# An antibody Fv against Archaeoglobus fulgidus acylphosphatase

The starting design was an antibody Fv that rested on acylphosphatase from Archaeoglobus fulgidus with both its heavy and light chains. All structures and outcomes described here were computed, and none was confirmed by experiment.

Target sequence: MIALEIYVSGNVQGVGFRYFTRRVARELGIKGYVKNLPDGRVYIYAVGEELTLDKFLSAVKSGPPLATVRGVEVKKAEIENYESFEVAY

Starting design: VH: EVQLVQSGAEVKKPGSSVKVSCKASGYIFTNVVDSWVRQAPGQGLEWMGVINSKFRSINYAQKFQGRVTITADESTSTAYMELSSLRSEDTAVYYCAREYLGSEEYEDYWGQGTLVTVSS VL: NFMLTQPHSVSESPGKTVTISCTRSSGSIDFDYVQWYQQRPGSAPTTVIYEDNERPSGVPDRFSGSIDSSSNSASLTISGLKTEDEADYYCQSRDDSTDERVFGGGTKLTVL

Computed backbone of the complex, before any changes:
Amino acid sequence: MIALEIYVSGNVQGVGFRYFTRRVARELGIKGYVKNLPDGRVYIYAVGEELTLDKFLSAVKSGPPLATVRGVEVKKAEIENYESFEVAY
Amino acid sequence: EVQLVQSGAEVKKPGSSVKVSCKASGYIFTNVVDSWVRQAPGQGLEWMGVINSKFRSINYAQKFQGRVTITADESTSTAYMELSSLRSEDTAVYYCAREYLGSEEYEDYWGQGTLVTVSS
Amino acid sequence: NFMLTQPHSVSESPGKTVTISCTRSSGSIDFDYVQWYQQRPGSAPTTVIYEDNERPSGVPDRFSGSIDSSSNSASLTISGLKTEDEADYYCQSRDDSTDERVFGGGTKLTVL
């Protein structure tokens, strides 16, 4: 189990990105949350097994159909307990 | 069993303010989303705003921006909605609704509603 | 914000099936989850469907939700209609750009 902070840049707000992220995370058993940042990026906090997080990151880099992902920055983070994956606002 | 109990009905004059409370009895939830929804007589539901205690965020419907203030006191499990500069069209039943985050089971709770009547 | 359009009223006989539509005016219905609420006269709303098609505990399986991306709409389907199902029904979704929650105009279901 590891935790990641993920910053997604591009045309990623107002296009269903957070809903897409929650769906993928729940299908994979990833815990954490996703939110929009004031600077136009999407922030994701994700906890899961390393191999599962690789699958999750792949999906995030693709994004939902109407998004354009131009960059993904990943940082290691401390594990915080979440019971599910939520959209924050 | 969780119950949300709202403050009692109020009669207000135009231009005044009202503050409605919504208190959980039984369980005290942390990490919850508290929404305020109103319903004018014979009309549909209208979302007013939300406070998210987990992420420490507040969001208001644009229609009410500048007139509504939503607060919470986590120590008493009480949320508040204050609406200022009241008009006759603000006459409605005001509901609080609470949803908690991170549960495998979906659970939401609605208060009984608070009738606010604005008349001269 | 977008609008969610519902028929003003629907009616059907006990034991039959009714479908209530909820059409999103702009953006995609797939941008966020759809919830459905039931409101009986004089009562607070209660949730009958969340996350497009899930039922809270205690909601009978004759209530179902669905999404049709091609018509940009959600639907609530109630089979085996009972007189107790007579109520107002509201769909609700969130605007992914503003985070505002948007209710449909509501549908009065009459069970004849």
């Amino acid at each position: 189990m590891i935790a990641l902070e993920i910053y997604v840049s591009g045309n990623v707000q107002g296009v269903g990105f957070r809903y897409f992220t929650r769906r993928v995370a729940r299908e994979l058993g990833i815990k954490g949350y996703v939110k929009n940042l004031p600077d136009g990026r999407v922030y994701i906090y994700a906890v899961g097994e390393e191999l599962t997080l690789d699958k999750f990151l792949s999906a995030v880099k693709s994004g939902p159909p109407l998004a354009t992902v131009r960059g993904v920055e990943v940082k290691k983070a401390e594990i915080e307990n979440y019971e599910s994956f939520e959209v924050a606002y | 069993e969780v119950q949300l109990v709202q403050s009692g009905a109020e009669v207000k004059k135009p231009g005044s303010s009202v503050k409605v409370s919504c208190k959980a009895s039984g369980y005290i939830f942390t990490n919850v989303v508290d929404s305020w929804v109103r319903q004018a007589p014979g009309q549909g539901l209208e979302w007013m705003g939300v406070i998210n205690s987990k992420f420490r965020s507040i969001n208001y419907a644009q229609k009410f921006q500048g007139r509504v203030t939503i607060t919470a006191d986590e120590s008493t499990s009480t949320a508040y909605m204050e609406l200022s500069s009241l008009r006759s069209e603000d006459t409605a039943v005001y509901y609080c609704a609470r949803e908690y985050l991170g549960s495998e089971e979906y659970e939401d709770y609605w208060g009984q509603g608070t009738l606010v009547t604005v008349s001269s | 914000n977008f609008m969610l359009t519902q028929p003003h009223s629907v009616s059907e006989s006990p034991g039959k099936t009714v479908t209530i539509s909820c059409t999103r005016s702009s953006g995609s219905i797939d941008f966020d989850y759809v919830q459905w609420y039931q409101q009986r006269p004089g009562s607070a709303p209660t949730t009958v469907i969340y996350e497009d098609n899930e039922r809270p505990s205690g909601v009978p399986d004759r209530f179902s939700g669905s999404i049709d991306s091609s018509s940009n709409s959600a639907s609530l389907t109630i089979s085996g209609l009972k007189t107790e199902d007579e109520a107002d029904y509201y769909c609700q979704s969130r605007d992914d750009s503003t985070d505002e929650r948007v209710f449909g105009g509501g549908t009065k279901l009459t069970v004849l």

Numbering is sequential along each chain. Binder residues are marked heavy or light, and all others are the target's.

The light chain covered a target loop and the helix following it. Light Asp96 hydrogen-bonded to the backbone of Gly14, Val15 and Gly16 and, like light Asp99, formed a salt bridge with Arg18. Light Phe31 lay against Val15, Gly16 and Leu66, light Tyr33 rested on Tyr19 and Arg22, and light Glu51 paired with Arg22 and Arg26. Around the target's C-terminus, heavy Lys54 met Tyr82, heavy Phe55 contacted target Tyr33 and Ala88, and heavy Ser57 bonded to the Tyr89 backbone.

## The Arg18 region

The first design combined heavy Lys54 to Phe, heavy Gly102 to Lys and light Asp96 to Ser. Its predicted affinity fell far below that of the baseline, the best design so far and at this point the starting one. No reliable binding pose emerged. Serine could not have reproduced the light Asp96 salt bridge, but the heavy swaps, near Tyr82 and Glu83, may also have contributed.

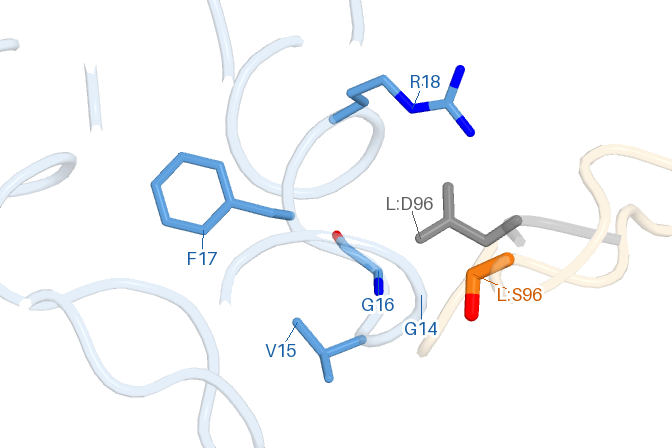
Light Asp96 to Ser beside target Gly14 through Arg18, with the old side chain gray, the new one orange and target residues blue. Only one of the repeated predictions is pictured each time, with dashes for its possible hydrogen bonds; the discussion ignores those that don't recur across predictions.

The design with light Ser97 to Lys and light Asp99 to Val was predicted to be far less able to bind. Its placement was uncertain, although removing an acidic partner of Arg18 while adding a positive charge nearby was plausibly unfavorable.

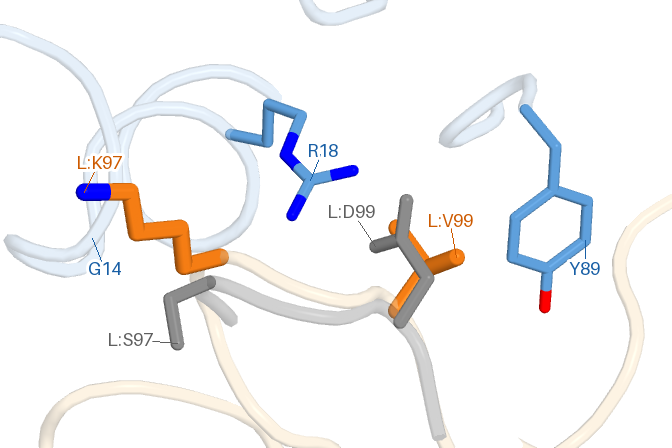
Light Asp99 to Val and light Ser97 to Lys, with target Gly14, Arg18 and Tyr89.

Given light Asp32 to Pro and light Asp99 to Thr, the binder was expected to bind far worse. The new contacts could not be established. Threonine lacked the charge that had paired with Arg18, and proline may have distorted the binder loop beside Tyr19.

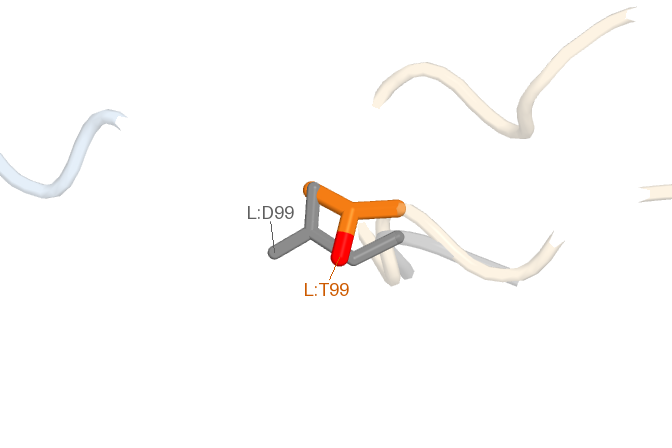
Light Asp99 to Thr, with the old binder laid onto the new pose.

## The heavy loops and the target's C-terminal segment

Affinity with heavy Phe55 to Ile, heavy Ser57 to Asp and heavy Gly102 to Trp was estimated to be far below the baseline's. The swaps removed the ring against target Tyr33 and Ala88, replaced a partner of the Tyr89 backbone and added bulk near Glu86. Without a dependable pose, the cause remained open.

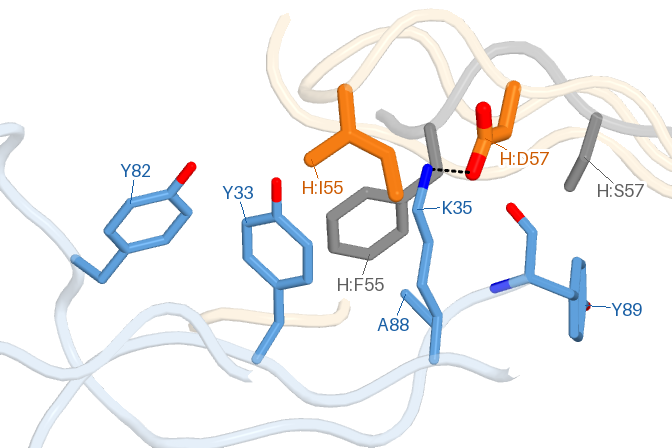
Heavy Phe55 to Ile and heavy Ser57 to Asp, with target Tyr33, Ala88 and Tyr89.

For heavy Asn52 to Asp with heavy Gly102 to Asp, the affinity prediction was essentially flat, and the baseline was kept. Heavy residue 52 still only grazed Tyr89, while heavy Asp102 brushed Glu83. A salt bridge appeared between light Asp52 and Arg23 without evident net benefit.

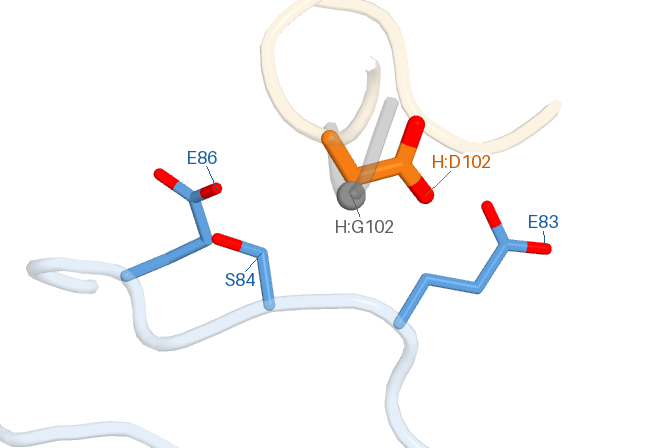
Heavy Gly102 to Asp, with target Glu83, Ser84 and Glu86.

Another design paired heavy Gly102 to Asn with light Asp32 to Tyr. Relative to the baseline, computed affinity was sharply lowered. Both original residues had made only marginal contacts and no trustworthy pose was obtained, so the contacts did not explain the loss.

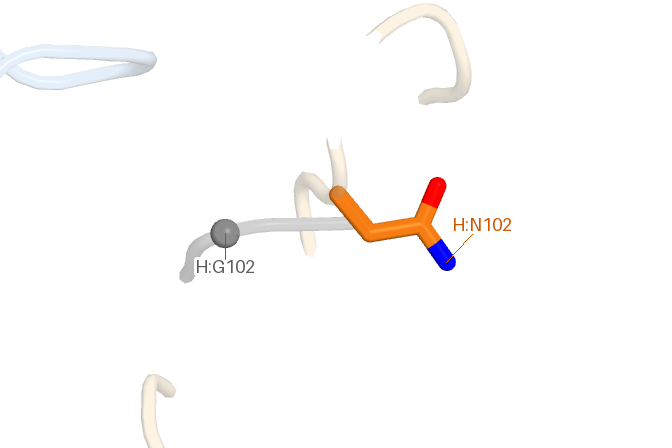
Heavy Gly102 to Asn, with the old binder superimposed on the new pose.

## Around Tyr89, Tyr19 and Gly14

Heavy Ser57 to Thr, heavy Glu105 to Ser and light Arg101 to Leu were together predicted to leave the binder better able to bind. This design became the baseline. Heavy Thr57 kept the bond to the Tyr89 backbone and added packing against that residue, presumably through its extra methyl group. The other two positions made no lasting target contact before or after, though they could have helped indirectly.

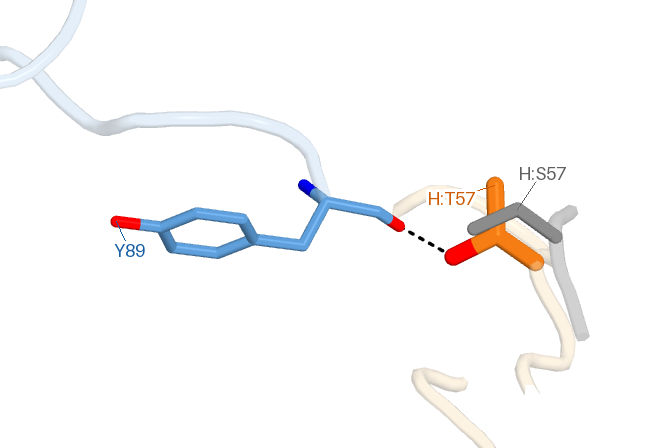
Heavy Ser57 to Thr, with target Tyr89.

With light Asp30 to Gly and light Asp52 to Asn, the binder was expected to bind worse. Light residue 30 still skimmed Tyr19 and light residue 52 still hydrogen-bonded to it, leaving the decline unexplained.

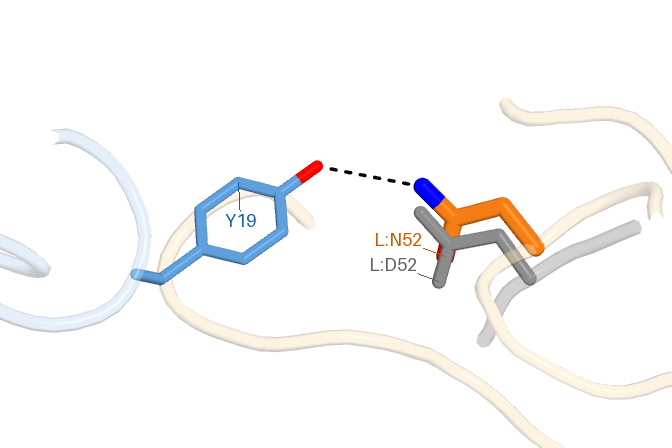
Light Asp52 to Asn, with target Tyr19.

The affinity of the design carrying light Asp32 to Thr and light Ser97 to Leu was estimated to exceed the baseline's, and both swaps were carried forward. Light Asp32 had bonded to Tyr89 in the preceding baseline, whereas threonine lay against Tyr19. Light Leu97 covered Gln13 and Gly14, where serine had scarcely reached Gly14. Tyr19 also exchanged its hydrogen bond with light Asp52 for one with light Arg94. Added packing probably helped, but neither swap was tested alone.

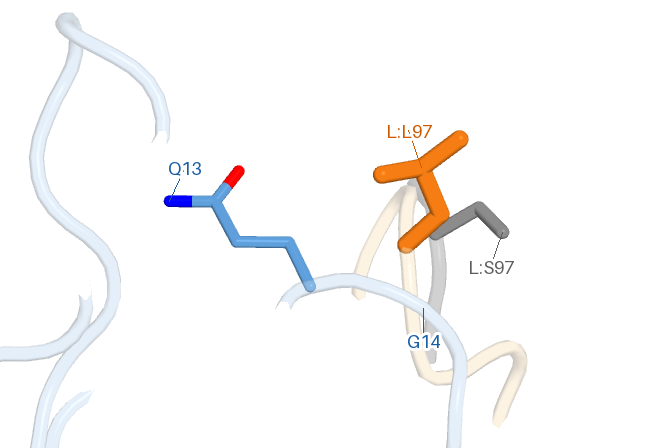
Light Ser97 to Leu, with target Gln13 and Gly14.

For heavy Asn52 to Asp, heavy Gly102 to Asp and light Thr32 to Asp, predicted affinity went down. The backbone of heavy Gly102 had by now formed a hydrogen bond with Glu86, and aspartate replaced this with a close approach of like charges. Light residue 32 loosened from Tyr19, and heavy Thr57 lost its hold on Tyr89. Because the heavy pair had earlier been neutral, the light reversion or the changed surroundings probably mattered.

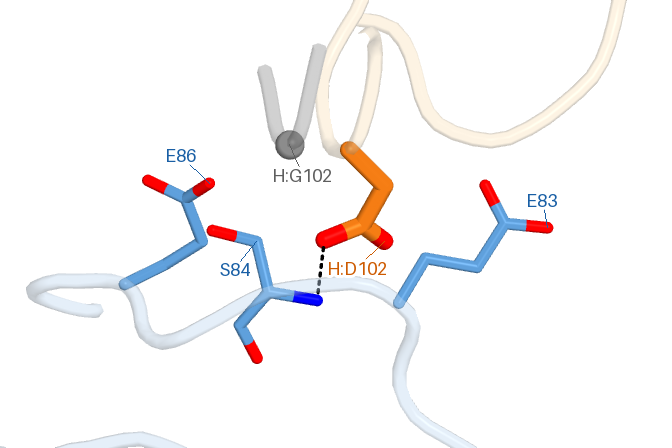
Heavy Gly102 to Asp, shown with target Glu83, Ser84 and Glu86.

## The first and third light-chain loops

The next design introduced heavy Asn59 to Val, light Asp96 to Thr and light Asp99 to Glu. Modelled affinity was greatly lowered. Light Glu99 retained the Arg18 salt bridge but not the Tyr89 packing, and heavy residue 59 stayed peripheral. Light Thr96 lost the bonds to the target loop and Arg18, plausibly the main cost, since a carboxylate suits a row of backbone NH groups. Light Leu97 also lost its packing, and heavy Thr57 its hydrogen bond.

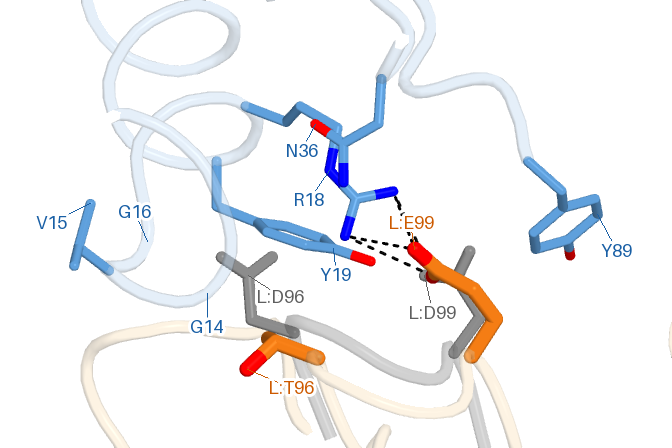
Light Asp96 to Thr and light Asp99 to Glu, with target Gly14, Val15, Gly16, Arg18 and Tyr89.

The combination of heavy Ser105 to Gly, light Thr32 to Ser and light Leu97 to Ser was predicted to leave the binder less able to bind. Heavy residue 105 still had no stable contact. The two serines gave up the packing against Tyr19, Gln13 and Gly14, suggesting that the missing nonpolar surface had been useful.

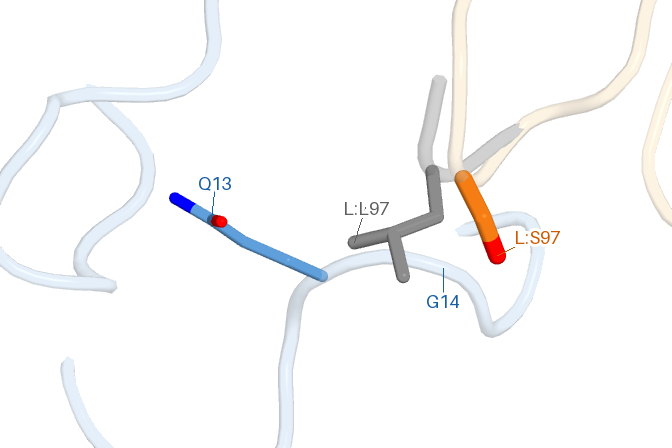
Light Leu97 to Ser, with target Gln13 and Gly14.

Given light Tyr33 to Thr, light Arg94 to Glu and light Asp99 to Asn, the binder was expected to bind more weakly. Light Glu94 preserved hydrogen bonds to Tyr19 and Tyr89. However, light Thr33 lacked the tyrosine's bond to Arg22, light Asn99 offered Arg18 a hydrogen bond in place of a salt bridge, and heavy Thr57 no longer bonded to Tyr89.

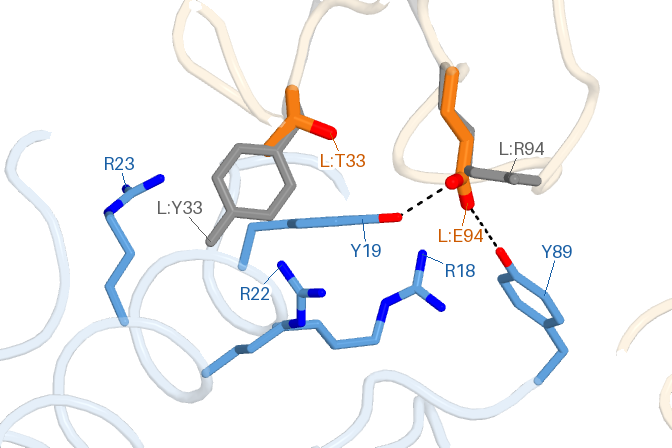
Light Arg94 to Glu and light Tyr33 to Thr, with target Arg18, Tyr19, Arg22 and Tyr89.

## The target's strands and C-terminus

With heavy Thr57 to Ser, light Thr32 to Ala and light Leu97 to Ser, affinity was estimated to be lower than the baseline's. Light Ala32 still rested on Tyr19, and heavy Ser57 kept the backbone bond. Lost packing against Tyr89, Gln13 and Gly14 was therefore the likelier explanation.

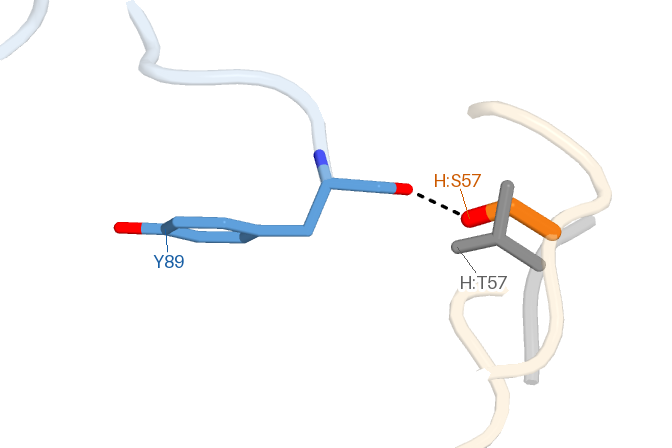
Heavy Thr57 to Ser, with target Tyr89.

For heavy Phe55 to Val with heavy Gly102 to Leu, predicted affinity dropped steeply. The smaller valine reached Ala88 but no longer target Tyr33. Leucine lost the backbone hydrogen bond to Glu86 and made no persistent contact in return. Either loss could have been responsible.

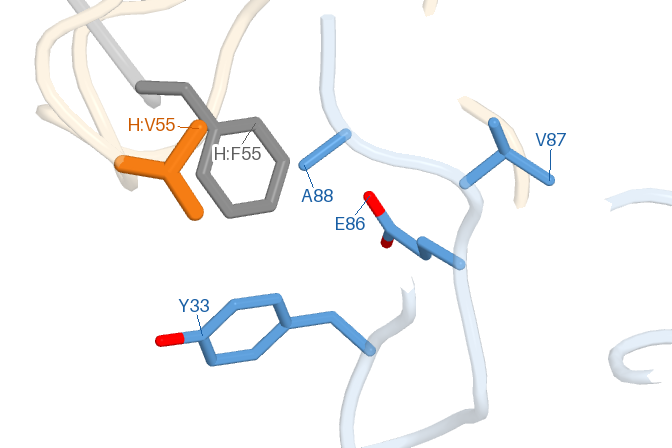
Heavy Phe55 to Val, with target Tyr33, Glu86, Val87 and Ala88.

## The Gly14 loop and adjoining helix

Light Ser28 to Pro, light Leu97 to Phe and light Asp99 to Ser were considered together. Computed affinity fell far below the baseline's. Light Ser99 hydrogen-bonded to Arg18 but forfeited the salt bridge and the Tyr89 packing. Light Phe97 contacted Gly14 without Gln13, and light Pro28 lost a faint contact with Leu66.

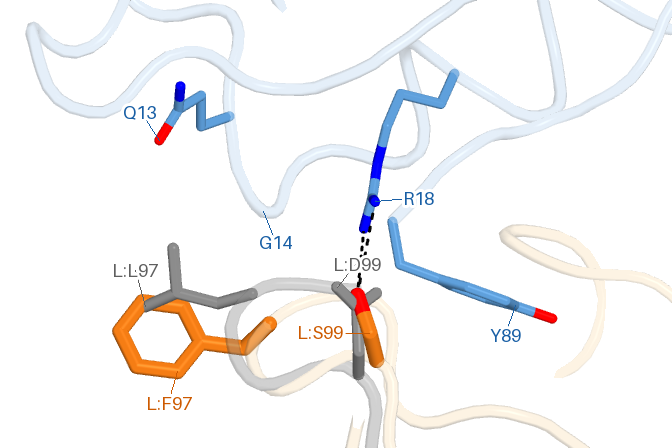
Light Asp99 to Ser and light Leu97 to Phe, with target Gln13, Gly14, Arg18 and Tyr89.

The design with heavy Thr57 to Val, light Tyr33 to His and light Glu51 to Tyr was predicted to be less able to bind. All three new side chains packed against the target, but the hydrogen bonds to Tyr89 and Arg22 and the salt bridges to Arg22 and Arg26 disappeared. Packing alone apparently did not replace them.

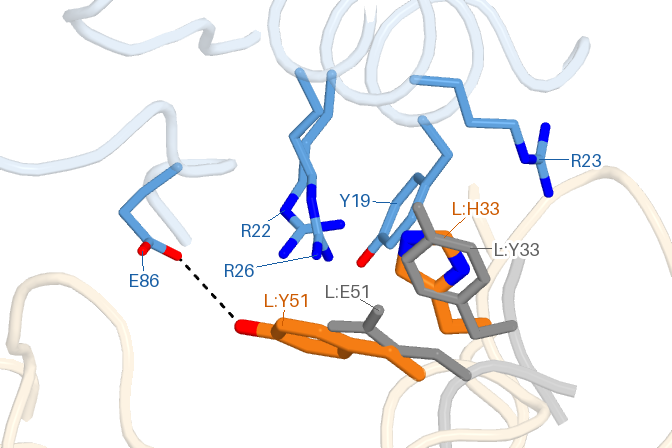
Light Tyr33 to His and light Glu51 to Tyr, with target Tyr19, Arg22 and Arg26.

## The whole interface

The best design carried heavy Ser57 to Thr, heavy Glu105 to Ser, light Asp32 to Thr, light Ser97 to Leu and light Arg101 to Leu. It was predicted to bind far better than the start, and its interface was modelled with confidence.

Final design: VH: EVQLVQSGAEVKKPGSSVKVSCKASGYIFTNVVDSWVRQAPGQGLEWMGVINSKFRTINYAQKFQGRVTITADESTSTAYMELSSLRSEDTAVYYCAREYLGSESYEDYWGQGTLVTVSS VL: NFMLTQPHSVSESPGKTVTISCTRSSGSIDFTYVQWYQQRPGSAPTTVIYEDNERPSGVPDRFSGSIDSSSNSASLTISGLKTEDEADYYCQSRDDLTDELVFGGGTKLTVL

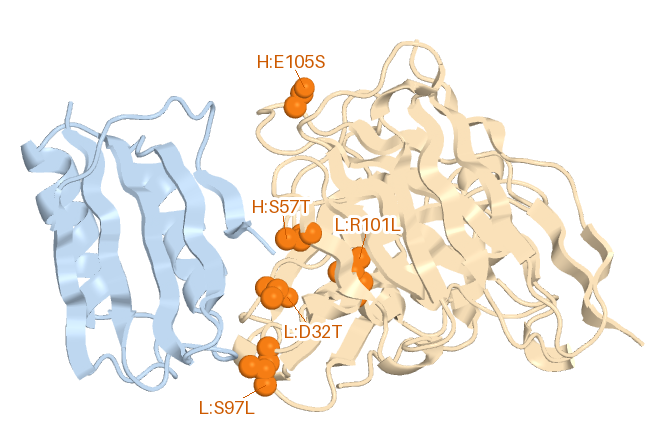
The final complex, with the target pale blue, the binder pale orange and side chains differing from the start as orange spheres.

Because swaps always came in groups, preferences at single positions remained inferences. The predictions favored acidic side chains facing the target's arginines: light Asp96 at Arg18 and the neighboring loop backbone, light Asp99 at Arg18, and light Glu51 at Arg22 and Arg26. Around these, they favored moderate nonpolar surface from light Leu97 and light Thr32, and heavy Thr57, which both bonded to and packed against Tyr89. Aromatic rings were preferred at heavy Phe55 and at light Tyr33, which also bonded to Arg22. Light Phe31 supplied further packing but was never varied.

The predictions disfavored designs that replaced either aspartate at Arg18, shrank those aromatic residues or traded polar bonds for packing alone. No design replacing heavy Gly102 improved on its baseline, so glycine remained the preferred residue beside Glu86.